# Minibinder variants against ErpA

The target was the iron-sulfur cluster insertion protein ErpA from Clostridia.

Target sequence: MKNVTISEEAYNEFKAFLEENKITDFNIRINFAGFACSGPIFNISVSTAADADEVEKINDITFMYEKSLIEQFGGFIILSSEENEGNGLSLKPVIEPEGGCGGSCAGCH

Starting binder sequence: PPPPTPEEIQNFIFFGNFVMGQLLSKVKKGTLTEAEIERQYREIADVMTRYAGGSSLLLEILREAMAELREKLRRVLQ

Computed backbone of the complex, before any changes:
């Protein structure tokens, strides 16, 4: 029942990013922020679990997220910058919705 | 709306750094056109504005952060 997928390389990069931002409490909540032309936007925040949240601990980091997001997006993948083709540390859904500019976003430019 | 708590401010800045860092990485790679850079810059501003939720404090923080991002992008592109 693993909903957050993260390699050892990506984990180390993510933890370094948290430390760089002076985060000492590794309780990380993943929130859905809506859709943009680039696709779904996910917010990450330092938080405590809400009643609707599932909790998943990976080494020193505890991830929290609403169950409904797993149903909608299939889970989350955290990629290191190298895994993301050098485009920076990223968080992506397992189920990629049809692209933001290709679907209902006719005026994306 | 009620003023943001210190935790809400910290989370706003943290998420901003996350998305802005992605754009900086892409620009340093040199794989984006100027038009694509401008589009992604505006998308960050739009997303963060929605997250500010009408808070004048968070919008001010965002304005300063976006100005810093613009300057960093300019330096990388020189």
């Amino acid at each position: 029942m693993k909903n957050v997928t993260i390699s050892e390389e990506a984990y180390n990069e993510f933890k370094a990013f948290l430390e760089e931002n002076k985060i000492t409490d590794f309780n990380i909540r993943i929130n859905f922020a809506g859709f943009a032309c680039s696709g779904p936007i996910f917010n990450i925040s330092v938080s405590t679990a809400a009643d609707a949240d599932e909790v998943e601990k990976i080494n020193d980091i505890t991830f929290m997220y609403e169950k409904s997001l797993i149903e909608q997006f299939g889970g989350f993948i955290i990629l290191s910058s190298e895994e993301n083709e050098g485009n920076g540390l990223s968080l992506k859904p397992v189920i990629e919705p049809e692209g933001g500019c290709g679907g209902s976003c006719a005026g994306c430019h | 709306p009620p003023p943001p708590t210190p935790e809400e401010i910290q989370n706003f800045i943290f998420f901003g750094n996350f998305v802005m860092g992605q754009l900086l990485s892409k620009v340093k790679k040199g794989t984006l056109t100027e038009a694509e850079i401008e589009r992604q810059y505006r998308e960050i501003a739009d997303v963060m504005t929605r997250y500010a939720g009408g808070s004048s404090l968070l919008l001010e923080i965002l304005r300063e952060a976006m100005a810093e991002l613009r300057e960093k992008l300019r330096r990388v592109l020189q």

All structures and outcomes described here were predicted by computer modelling, and none was checked by experiment.

## Helix 1 along the hydrophobic patch and the N87 loop of ErpA

The first candidate, F14->W in binder helix 1, made the modelled interaction weaker. Phenylalanine had rested in a largely hydrophobic patch formed by target F17, L18, N21, I23 and I44. The variant could not be placed reliably, so it is only an inference that the indole was too bulky.

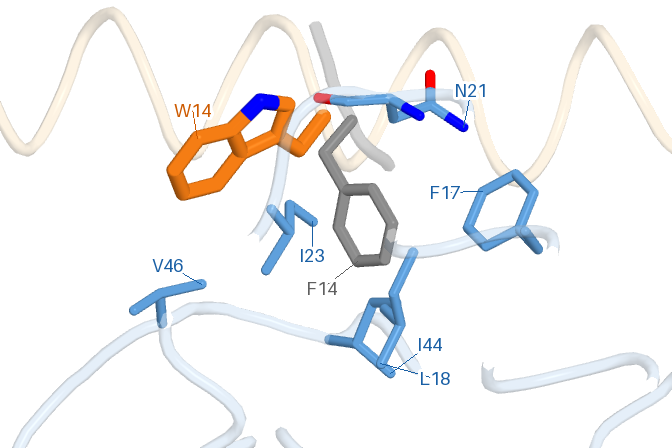
F14->W beside target F17, L18, I23 and I44, with the old side chain gray, the new one orange and target residues blue. Here and below, any dashes link polar atoms that lie close in one sampled model; some don't hold up in repeat predictions, and the text doesn't count them.

S25->A, further along the helix, was predicted to be tolerated. Serine and alanine both lay against target N87, suggesting that the hydroxyl added little. With no gain, the parent sequence kept serine.

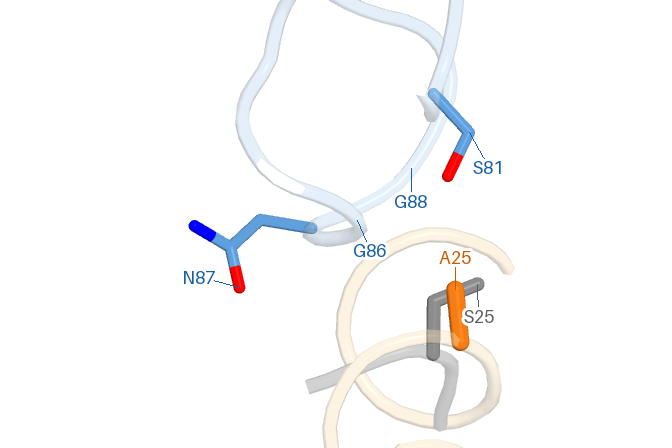
S25->A next to target G86, N87 and G88.

The F14->H candidate was inferior by the score. No dependable pose emerged to compare with phenylalanine's contacts around target L18, I23 and I44. Histidine keeps a flat ring but is more polar, and burying its nitrogens among those side chains was probably costly.

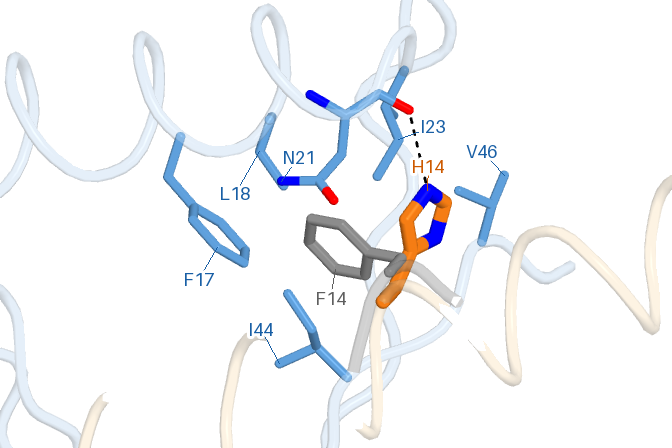
F14->H with target F17, L18, N21, I23 and I44.

F18->D, in the middle of helix 1, was predicted to be damaging. The ring had covered target F17, I44, L89 and S90, whereas the variant's placement was uncertain. A short, charged side chain presumably could neither cover this mostly nonpolar surface nor easily shed its water there.

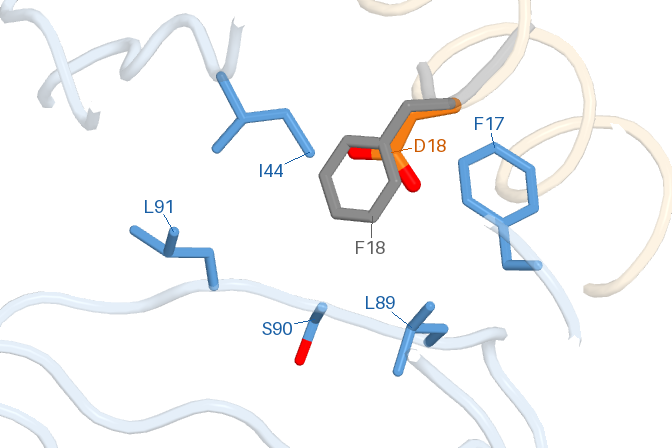
F18->D, overlaid on the parent's pose, near target F17, I44 and L89.

With K26->N, the modelled interaction got weaker. Lysine had leaned against target N87, which the shorter asparagine only grazed. Binder Q22 also lost its hydrogen bond to the target L89 backbone, and binder F15 its contact with target F42. Lysine's reach may have helped seat this end of the helix.

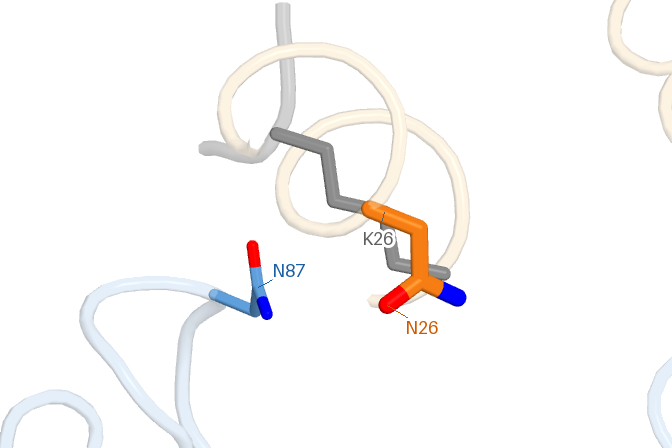
K26->N opposite target N87.

F14->L made the modelled interaction stronger and entered the parent sequence. Like phenylalanine, leucine touched target F17, L18, N21, I23 and I44. Next door, binder F15 exchanged target F42 for A33 and I41, while binder E43 lost a hydrogen bond to target S38. Since position 14 kept its partners, the likely advantage was shape, with a compact, branched side chain fitting better than a ring.

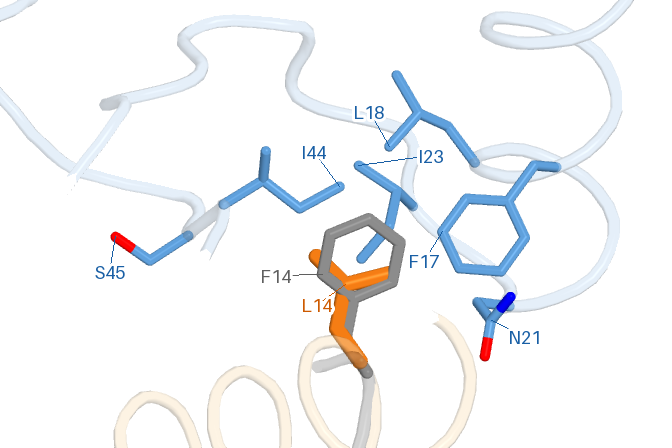
F14->L among target F17, L18, N21, I23 and I44.

The N17->Y mutation was predicted to be severely damaging. Asparagine had touched target F17 and hydrogen-bonded to target N21. Tyrosine contacted target F17 and L89, but the hydrogen bond disappeared and the binder shifted. New contacts formed, including one between binder L24 and target N87, yet binder L14 parted from target N21, binder F18 from target F17, and binder Q22 from the target L89 backbone. The large ring seemed incompatible with the helix's original seating.

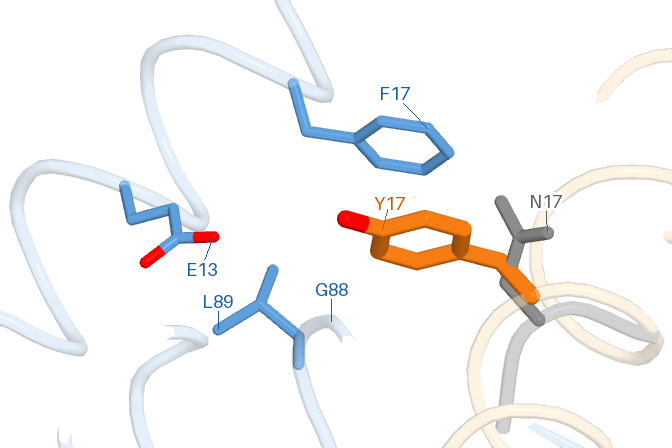
N17->Y near target E13, F17 and L89, with the old binder superimposed on the new pose.

## Around the ErpA strand from I41 to V46

Y51->F, in binder helix 2, left the modelled interaction about as strong as before and was not kept. Tyrosine had both touched and hydrogen-bonded to target N43, while phenylalanine lay against target A33 and N43 without that bond. Contacts of binder F15 and E43 also rearranged. On balance, the hydroxyl appeared dispensable.

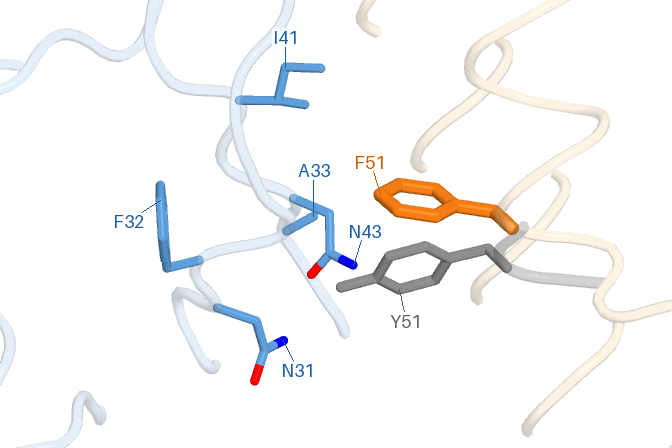
Y51->F facing target A33, I41 and N43.

Early in helix 1, N11->T gave a candidate that was far inferior by the score. Threonine preserved the contact with target S45 but not asparagine's hydrogen bond to the target V46 backbone. Binder L14 also lost target L18, and binder F18 lost target I44. The amide probably acted as an anchor that the shorter, beta-branched threonine could not replace.

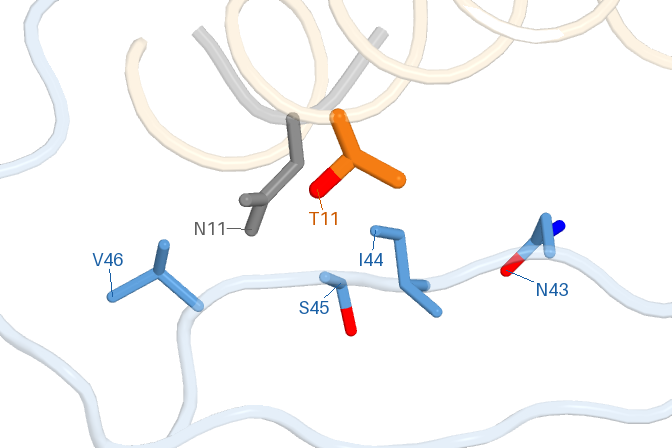
N11->T alongside target I44, S45 and V46.

After L14->M, the modelled interaction was weaker. Methionine retained target F17, N21, I23 and I44 and reached S45, but gave up L18. A flexible, unbranched chain likely filled the patch less snugly than leucine, despite being hydrophobic too.

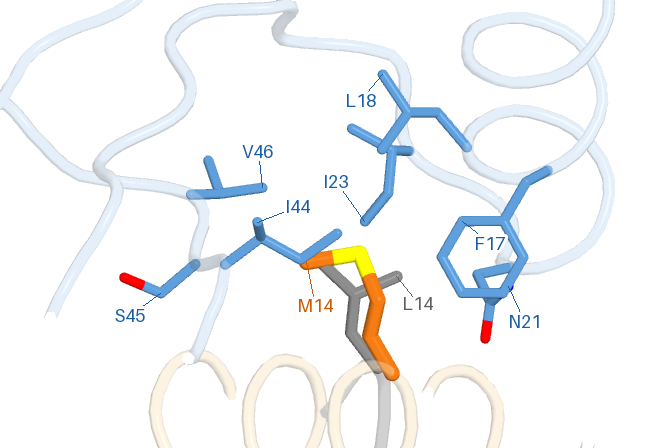
L14->M with target F17, L18, I23, I44 and S45.

## The ErpA loops and cysteine-rich tail

R39->W, in helix 2, was predicted to be tolerated. Arginine had only brushed target C37 and S38, whereas tryptophan lay against target C37, G107 and C108 and hydrogen-bonded to the G107 backbone. Binder K29 and E43 gained hydrogen bonds too, although binder F15 lost target A33. The added contacts brought no clear benefit, perhaps because the glycine-rich tail is mobile, and the parent sequence kept arginine.

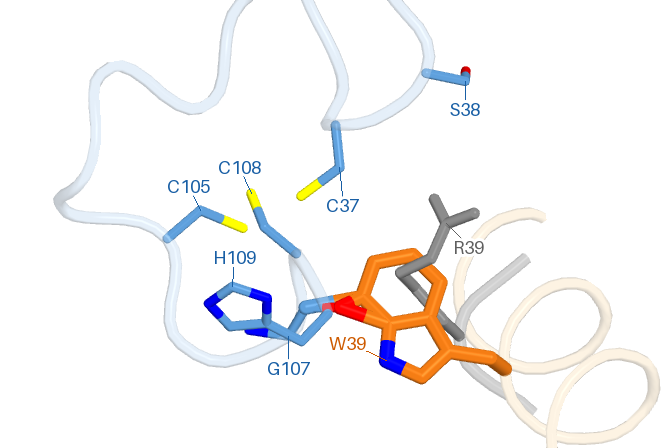
R39->W near target C37, S38, G107 and C108.

Q22->Y, in helix 1, made the modelled interaction much weaker. Glutamine had hydrogen-bonded to the backbone of target L89, and the variant yielded no trustworthy pose. A rigid ring plausibly could not reproduce the slender amide's approach to the loop.

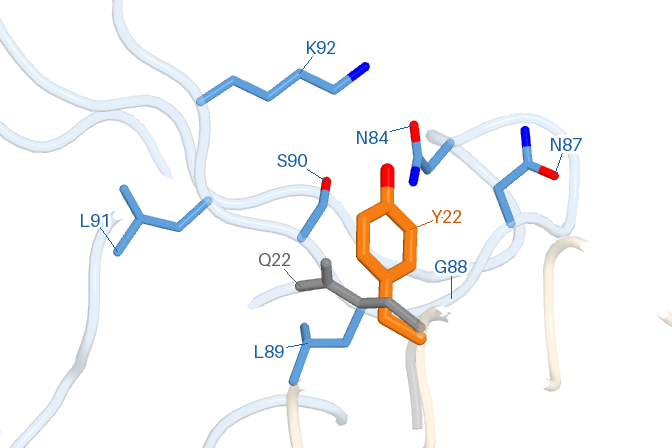
Q22->Y, overlaid on the parent's pose, beside target G88, L89 and S90.

## Both helices across the ErpA surface

The V19->L candidate was superior by the score and became the parent sequence, retaining L14. Valine at this helix 1 position had made no consistent target contact, and leucine only just reached target I41. So marginal a contact hardly explains the result. Leucine's greater helix propensity, or better packing within the binder, may have contributed.

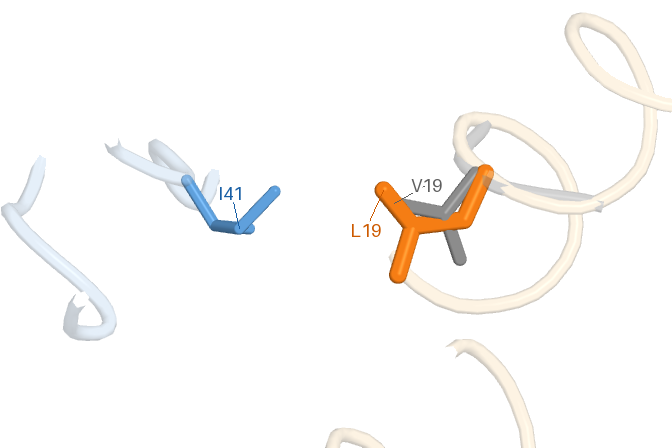
V19->L near target I41.

S25->A, now alongside L14 and L19, left the modelled interaction essentially unchanged. Either side chain again met target N87, consistent with a small residue being sufficient. Serine stayed.

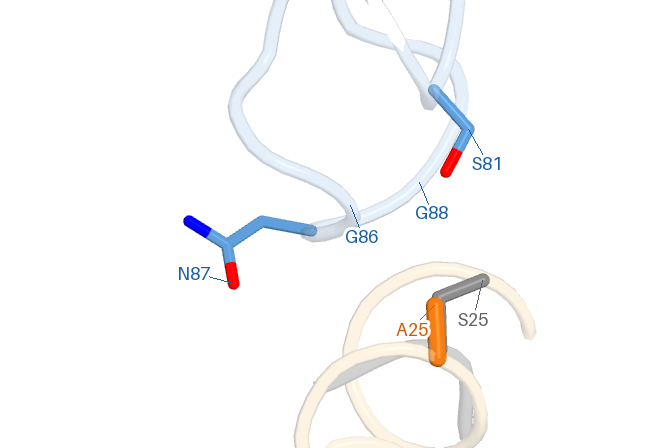
S25->A with target S81, G86, N87 and G88.

Y51->E was predicted to be advantageous and was carried forward. In this parent sequence, tyrosine had simply rested on target N43, while glutamate hydrogen-bonded to it. Binder R50 gained a hydrogen bond to the target A33 backbone, and binder F15 and V47 picked up target F42 and I41, respectively. Because losing a bond to N43 had cost nothing evident in Y51->F, the benefit may have come from this wider settling around a smaller polar side chain.

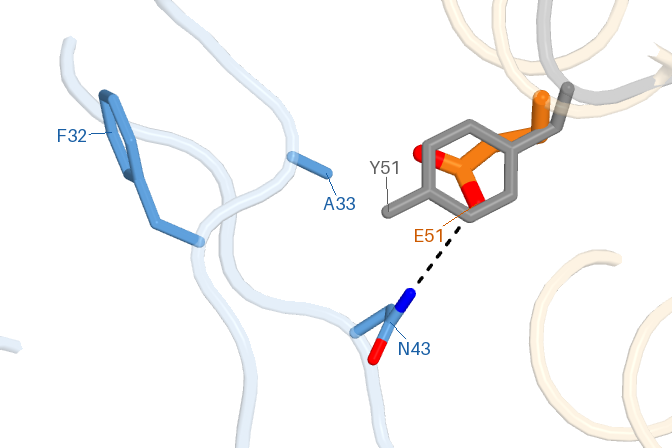
Y51->E beside target F32, A33 and N43.

With N17->F, the candidate was far inferior by the score. Asparagine had contacted target F17 and bonded to target N21, but the variant's position could not be established. Phenylalanine cannot form that hydrogen bond, and as with tyrosine, the missing amide, the added bulk or both could have been responsible.

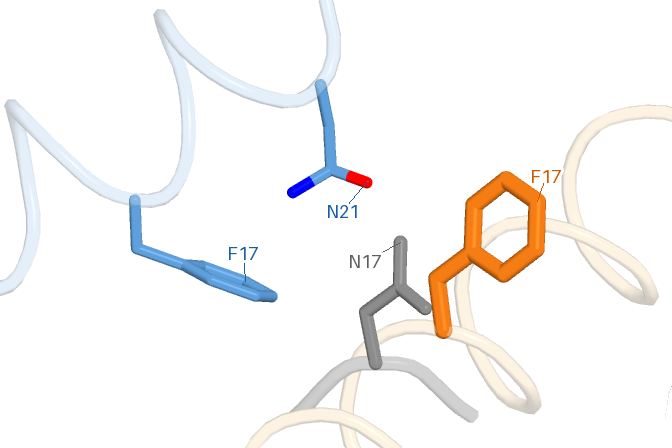
Binder N17->F opposite target F17 and N21.

## The whole interface

The best design combined F14->L, V19->L and Y51->E. It was far superior to the start by the score, and its interface was predicted with confidence.

Final binder sequence: PPPPTPEEIQNFILFGNFLMGQLLSKVKKGTLTEAEIERQYREIADVMTREAGGSSLLLEILREAMAELREKLRRVLQ

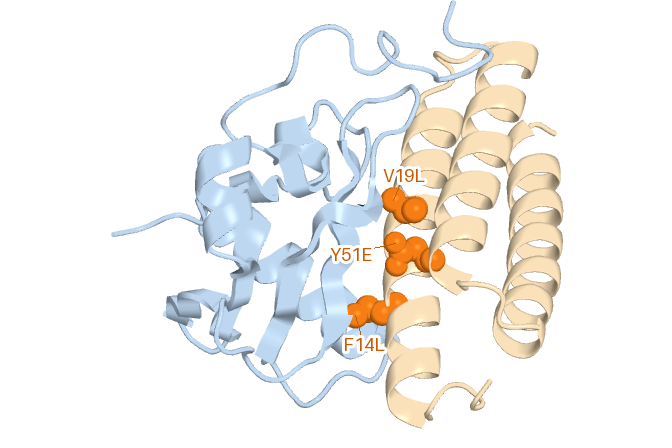
The final complex, with the target pale blue, the binder pale orange and the side chains of binder L14, L19 and E51 as orange spheres.

The predictions favored a hydrophobic center on binder helix 1: L14 in the patch around target L18, I23 and I44, F15 over target A33 and I41 to N43, and F18 against target F17, I44 and L89 to L91. Leucine was the best residue tried at position 14, and was preferred to valine at the peripheral position 19.

Around that center, the models favored amides at binder N11, N17 and Q22, which bonded to the target's V46 backbone, N21 and L89 backbone, respectively. Replacing them caused the largest predicted losses. Near target N87, lysine suited binder position 26 better than asparagine, and serine or alanine served at 25. On helix 2, glutamate was preferred at 51, facing target N43. Binder K29, E43 and R50 also bonded to the target backbone but, like F15, were never varied.

The predictions argued against aromatic rings or methionine in place of binder L14, aspartate at 18, threonine at 11, and bulky aromatics at 17 or 22. Reaching for the target's tail with tryptophan at 39 offered no clear modelled advantage.